Nanobody mutations against a Streptomyces RCK C-terminal domain-containing protein

The nanobody covered a surface of helices and adjoining loops on its target, an RCK C-terminal domain-containing protein from Streptomyces, where hydrophobic side chains lay among acidic and polar ones. All structures and binding outcomes here were computed, and none was measured.

Target sequence: MRLEVQVASGAGNLRSLQGWLRSDPQVRRSATVEVRGSSPRPGEMGTALDVLQLVTGNGWSAASFVLALVAWRQTRPQRPRVEIRRGDTVIILTDCLPEEIERATRALDADEGGEEEQAQ

Starting nanobody: QVQLVESGGGLVQAGGSLRLSCAASGFISSFSIEGWYRQAPGKEREFVAAIYRIGGGTYYADSVKGRFTISRDNAKNTVYLQMNSLKPEDTAVYYCAVWDRSPGPGGRIYRYWGQGTQVTVSS

Predicted structure:
């Protein structure tokens, strides 16, 4: 699975998040974390935006990722807005209340849910 | 395993104050989120307040902002809810809750609940 993470307030926060996730044993073991440039959208003037790309593998846990991301956000003075993109699905973390965290975790686990099927 | 024990509930007059405590036993990671929910008879359990272990950020339901304060004593592994200017609408069973991830690979979010403590606010 491929995820892209965008963080408000620029490259300093994004590199801080990269280091944080790469230092987390549960994330590091199951995902590759790289900073990538994004292409400008058609019809827009401006520079490409940097994003944090995650490519997930065996042992991936959306719960581990979401909690690590939320914990990192709590270390930031301004608690920057975080946007997670998985294909056409976009998740925005705002207040990071427990219900928001649970929804985000489910949205990132939908294709990894496994045997239950089906209907979650 | 994490066990949560609430205390400090009781009967109080409108406008009064109570302080709820939630003592935790067992391991809780730095990533934990600790909080309070409440449930009045015939209603669904609703969010009251939360505090993050890392950074100490606090969050409140709109209905309690300015009246309730969540805090944490790291040495005692205890979370508090200071409830001031209590209203009859605050009458409920108050539950302590902890969200944490499991240790080790492939971690999950675990959610632990206390047994609840009754708060009754008379008019």
């Amino acid at each position: 699975m491929r995820l892209e993470v965008q963080v408000a307030s620029g490259a300093g926060n994004l590199r801080s998040l990269q280091g944080w996730l790469r230092s987390d044993p549960q994330v590091r073991r199951s995902a590759t974390v790289e900073v990538r440039g994004s292409s400008p959208r058609p019809g827009e003037m401006g520079t490409a935006l940097d994003v944090l790309q995650l490519v997930t593998g065996n042992g991936w846990s959306a719960a581990s990722f979401v909690l690590a991301l939320v914990a990192w956000r709590q270390t930031r003075p301004q608690r920057p807005r975080v946007e997670i993109r998985r294909g056409d699905t976009v998740i925005i973390l705002t207040d990071c209340l427990p219900e928001e965290i649970e929804r985000a975790t489910r949205a990132l686990d939908a294709d990894e849910g496994g045997e239950e099927e089906q209907a979650q | 395993q994490v066990q949560l024990v609430e205390s400090g509930g009781g009967l109080v007059q409108a406008g009064g104050s109570l302080r709820l405590s939630c003592a935790a036993s067992g391991f809780i990671s730095s990533f934990s989120i600790e909080g309070w929910y409440r449930q009045a008879p015939g209603k669904e359990r609703e969010f009251v307040a939360a505090i993050y272990r890392i950074g100490g950020g606090t969050y409140y339901a709109d209905s309690v902002k300015g009246r309730f304060t969540i805090s944490r004593d790291n040495a005692k592994n205890t979370v508090y809810l200071q409830m001031n200017s209590l209203k009859p609408e605050d009458t409920a069973v108050y539950y302590c809750a902890v969200w944490d991830r499991s240790p080790g690979p492939g971690g999950r979010i675990y959610r632990y609940w206390g047994q609840g403590t009754q708060v009754t606010v008379s008019s």

Residues were numbered sequentially along each chain, without an antibody numbering scheme. Every mutation was in the binder, and each mutant was built on and compared with the best design so far.

G57D+S102N+P103N scored below the starting design. In CDR2, Gly57 had grazed target Gln74 and Arg79, while in CDR3 the Ser102 backbone had hydrogen-bonded to target Gln26, with Pro103 nearby. The mutant could not be placed reliably, so its contacts offered no explanation.

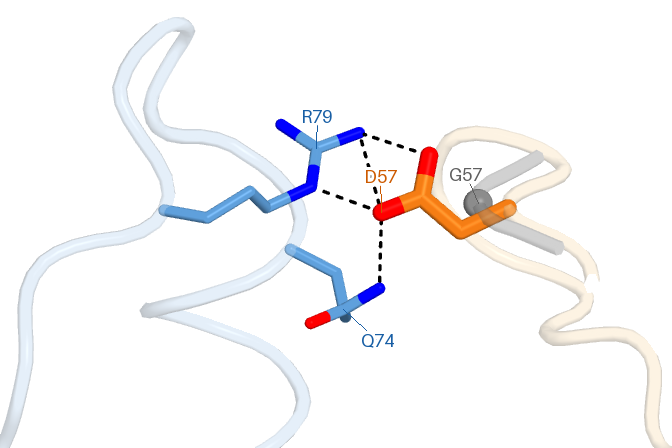
G57D beside target Gln74 and Arg79, with the old side chain gray, the new one orange and target residues blue. The close-ups each come from a single predicted structure, whose polar contacts are dashed; the discussion ignores those that don't recur across predictions.

R101F+I109Y+R111K, all in CDR3, was disfavored by the calculation. Arg101 and Arg111 had formed salt bridges with target Asp24 and Glu102, respectively, and Ile109 had rested against target Ala63, Leu67 and Thr105. Phenylalanine cannot form a salt bridge, but the binding mode was too uncertain to blame that change.

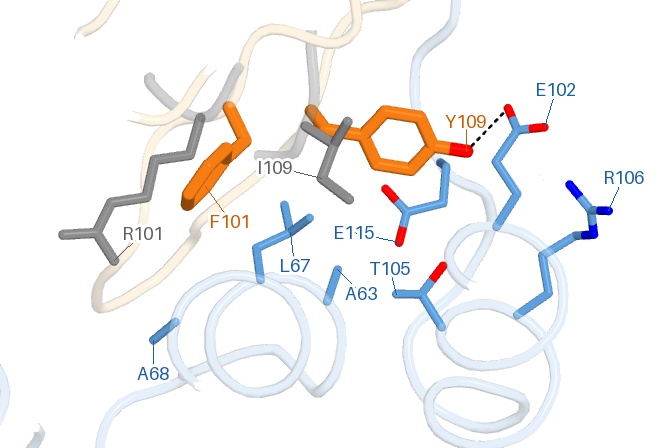
R101F and I109Y with target Ala63, Leu67, Glu102 and Thr105.

For I54V+G107I the predicted effect was strongly negative. Ile54 of CDR2 had leaned on target Trp20, and the Gly107 backbone in CDR3 had hydrogen-bonded to target Ser61. No dependable complex emerged. A branched side chain at 107 may have crowded the loop, though valine also shortened the reach of 54.

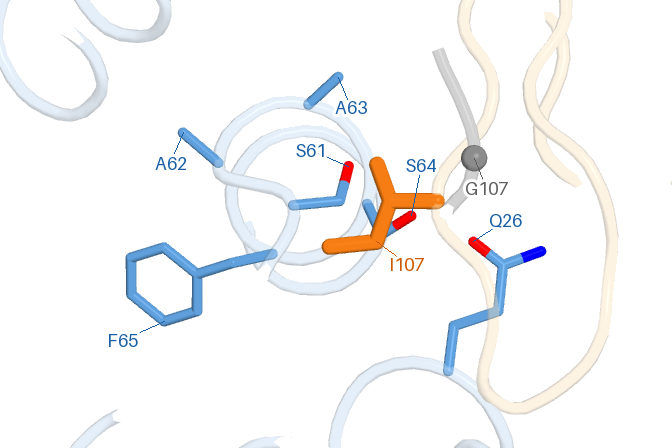
G107I laid onto the earlier design's pose, near target Ser61, Ala63 and Ser64.

R101Y+P103G came out far behind in the prediction. Besides its salt bridge, Arg101 had contacted target Gln26, Ser64 and Leu67, whereas Pro103 had only brushed Gln26. The mutant's position on the target was unresolved, leaving the cause open.

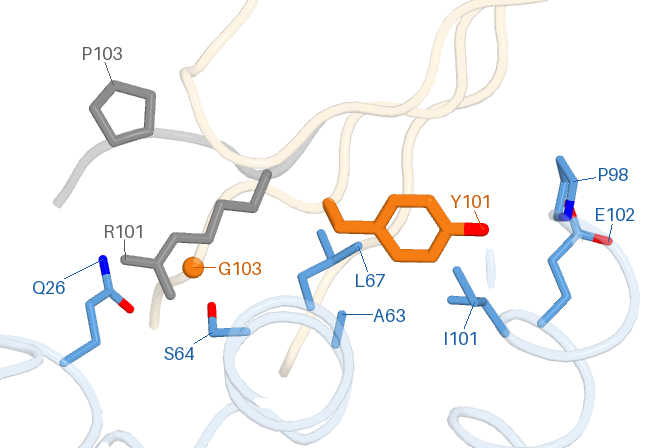
R101Y and P103G with target Gln26, Ser64, Leu67 and Pro98.

Y59N+P103G scored above the starting design and became the best design so far. In CDR2, Tyr59 had hydrogen-bonded to target Gln74. The shorter Asn59 bonded to the backbone of target Asp95 instead and kept the contact with target Leu97. Gly103 made no lasting contact, and Ile54 gained one with target Ala71. A small amide plausibly suited the exposed backbone of this target loop, though neither mutation was tested alone.

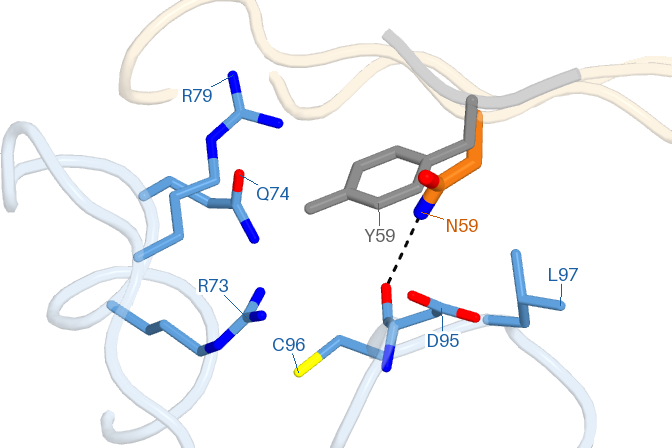
Y59N with target Gln74, Asp95 and Leu97.

The calculation disfavored R101S+G106N. Ser101 touched target Ala63 and hydrogen-bonded to Ser64, but lost the Asp24 salt bridge and the contacts with Gln26 and Leu67. CDR3 position 106 was marginal before and after. Serine probably left too much of the site unfilled.

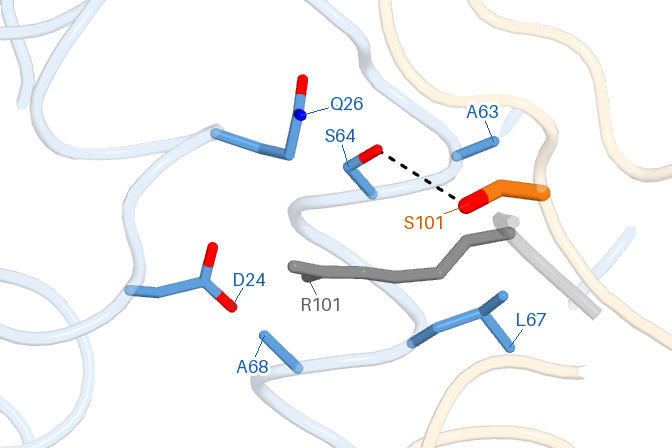
R101S with target Asp24, Ala63, Ser64 and Leu67.

W99F+R101D+G107A had a negative predicted effect. In CDR3, Phe99 still met target Pro98 but lacked the ring NH with which tryptophan could bond to target Glu102. Asp101 stayed against target Ser64 and Leu67 without the salt bridge, and Ala107 lost the backbone bond to target Ser61. Any of these losses could have mattered.

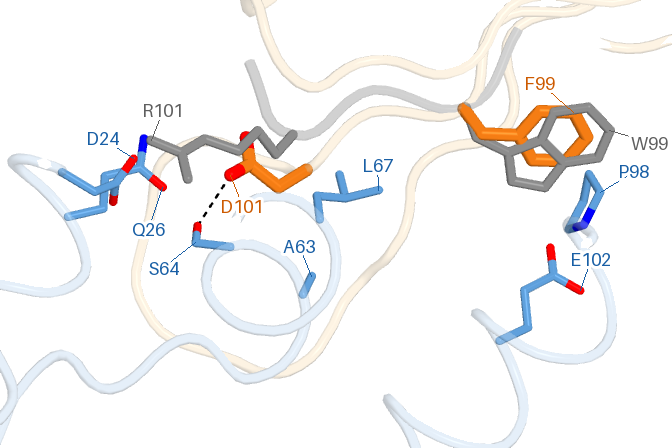
R101D and W99F with target Asp24, Ser64, Pro98 and Glu102.

T58V+Y110F scored level with the best design so far and was not kept. Position 58 in CDR2 only skimmed target Arg79 either way, and position 110 in CDR3 had no persistent contact, so both hydroxyls seemed dispensable.

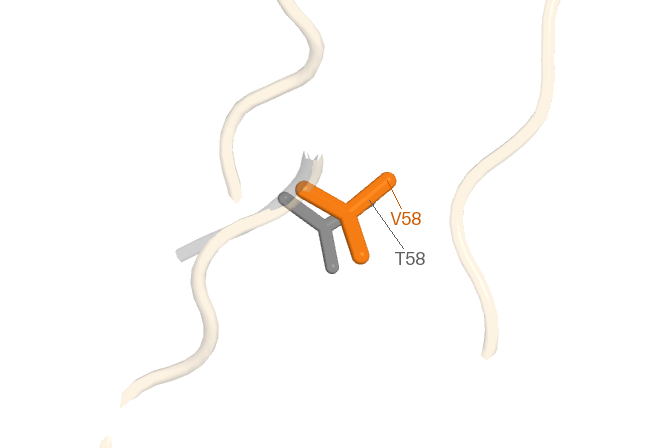
T58V, with no target residue close enough to be drawn.

The predicted effect of F31Y+R108F was neutral, and the pair was set aside. In CDR1, Tyr31 kept the phenylalanine's contacts with target Trp20, Leu67, Ala68 and Ala71 and added a hydrogen bond to Asp24. CDR3 position 108 remained at the fringe, near target Ala63. The new bond brought no evident net gain, perhaps because it displaced bonds to water.

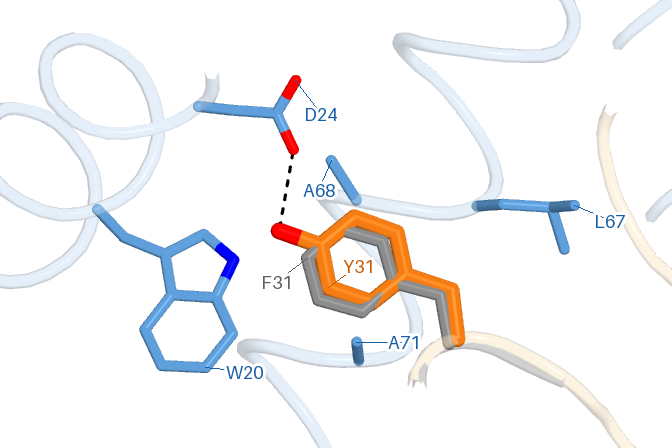
F31Y with target Trp20, Asp24, Leu67, Ala68 and Ala71.

F31L+I54V+G106D came out behind. Leu31 and Val54 both still touched the target helix around Ala71, but both lost target Trp20, and Asp106 found no stable partner. The smaller side chains probably covered this hydrophobic patch less well.

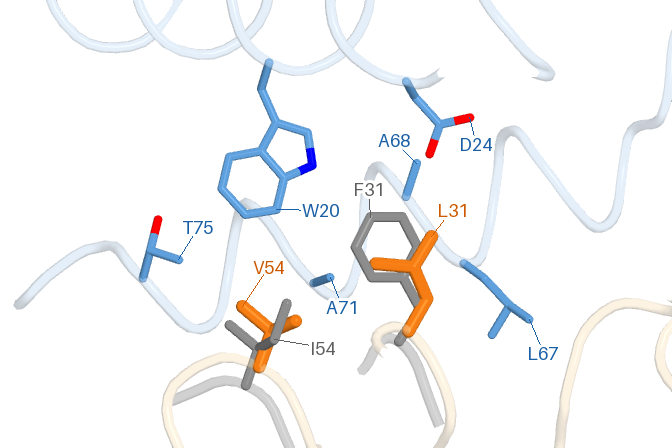
F31L and I54V with target Trp20, Leu67, Ala68 and Ala71.

Y52K+D100Q+Y112H was heavily disfavored. Tyr52 of CDR2 had lain against target Val70 and Gln74 and hydrogen-bonded to the Cys96 backbone, while Asp100 and Tyr112 in CDR3 had little or no contact. Losing the ring at 52 was the likeliest cause, although the mutant yielded no trustworthy structure of the complex.

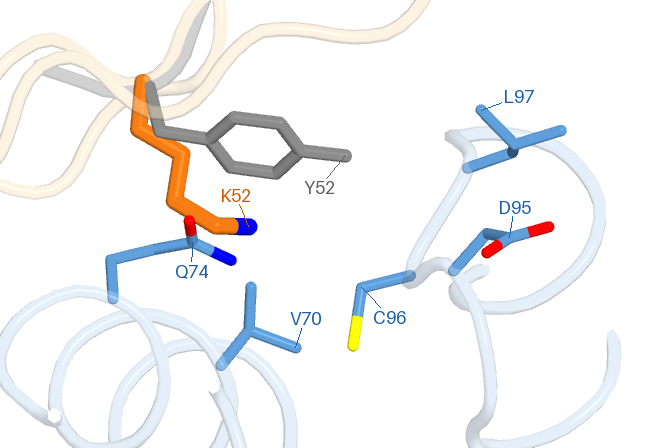
Y52K laid onto the earlier design's pose, with target Val70, Gln74 and Cys96.

F31Y+I54R+Y110K came out ahead in the prediction and was carried forward. Tyr31 sat against target Asp24, Leu67 and Ala68, leaving Trp20 and Ala71. Arg54 also left Ala71, but lay along Trp20 and hydrogen-bonded to target Ser23. Lys110 stayed off the interface, and Arg101 lost its bond to the target Ser64 backbone. Arginine can cover an aromatic ring while reaching a polar partner, which may have helped, but its contribution was not isolated.

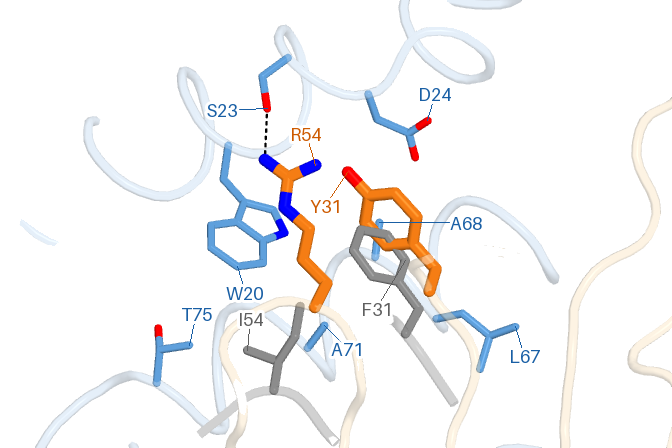
F31Y and I54R with target Trp20, Ser23, Asp24 and Leu67.

Y52Q+R101Y+I109R scored far below the best design so far, and its placement was unreliable. It removed the Tyr52 ring and the Arg101 salt bridge, and put a charge where Ile109 had met target Ala63, Leu67, Ile101 and Thr105. That largely nonpolar patch would be expected to suit arginine poorly.

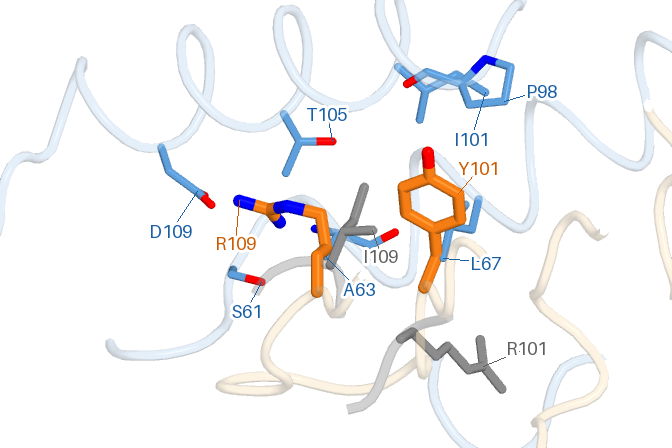
R101Y and I109R laid onto the earlier design's pose, with target Ala63, Leu67, Ile101 and Thr105.

The predicted effect of R54L+G55N was sharply negative. Leu54 touched target Trp20 and Ala71 but lost the Ser23 bond. Its CDR2 neighbor, hardly in contact as glycine, bonded as Asn55 to the target Gln74 backbone. Tyr31 regained target Ala71, and Gly106 formed a backbone bond with target Trp60. The contacts did not explain so large a drop.

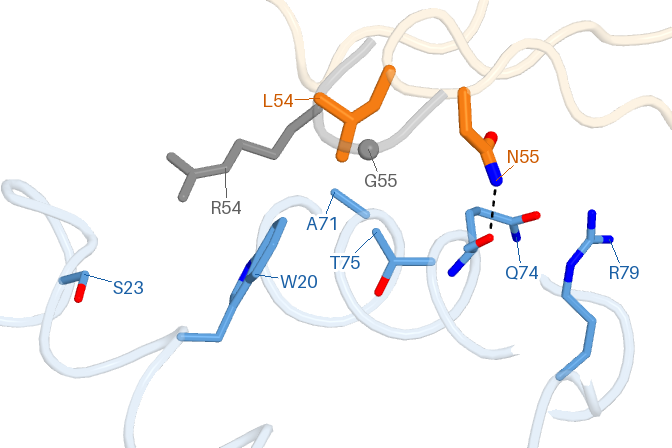
R54L and G55N with target Trp20, Ser23, Ala71 and Gln74.

R54L+R101Y+R111K was favored by the calculation and was adopted. The binder shifted on the target. Tyr101 gave up the Asp24 salt bridge and settled among target Ala63, Leu67, Pro98 and Ile101, hydrogen-bonding to the Pro98 backbone and, through its own backbone, to Ser64. Leu54 met target Ala68 instead of Trp20 and Ser23, and Lys111 kept the salt bridge to target Glu102, which Trp99 no longer touched. Binder Tyr31 gained target Gln26 and Ser64, and binder Ile33 gained Pro98. Each of these mutations had appeared in a lower-scoring mutant, so the benefit apparently depended on the surrounding sequence and the shifted pose.

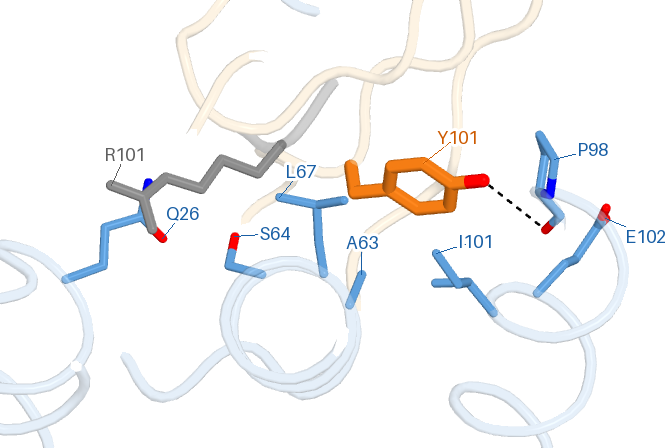
R101Y with target Ala63, Ser64, Leu67, Pro98 and Ile101.

This mutant was the best overall, scoring far above the start with a confidently predicted interface. It carried F31Y+I54L+Y59N+R101Y+P103G+Y110K+R111K.

Final nanobody: QVQLVESGGGLVQAGGSLRLSCAASGFISSYSIEGWYRQAPGKEREFVAAIYRLGGGTNYADSVKGRFTISRDNAKNTVYLQMNSLKPEDTAVYYCAVWDYSGGPGGRIKKYWGQGTQVTVSS

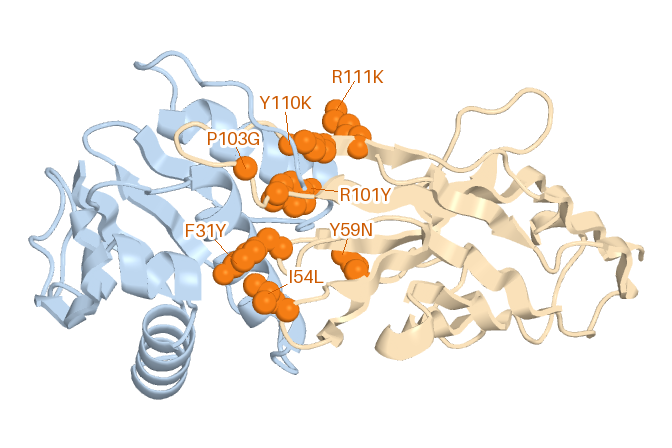
The final complex, with the target pale blue, the binder pale orange and side chains that differ from the start as orange spheres.

The predictions favored a binder that covered the target's hydrophobic surface and paired with the polar groups around it. Aromatic rings carried much of the modelled interface: Tyr31 by target Asp24 and Leu67, Tyr52 by Val70 and the Cys96 backbone, Trp99 on Pro98, and Tyr101 between Leu67 and Pro98. Nonpolar binder residues Ile33, Phe47 and Leu54 added cover. At the edges, the favored design had a short amide at 59 for the target Asp95 backbone, framework Tyr37 for target Glu99, and a positive charge at 111 for target Glu102.

The calculation disfavored mutants with a nonaromatic residue at 31 or 52, valine at 54, a short polar residue at 101, anything larger than glycine at 107, or tyrosine or arginine at 109. All of these came with other mutations, so they were cautions rather than rules. Extra hydrogen bonds alone did not ensure better predicted binding, and tyrosine at 101 was favored in only one combination.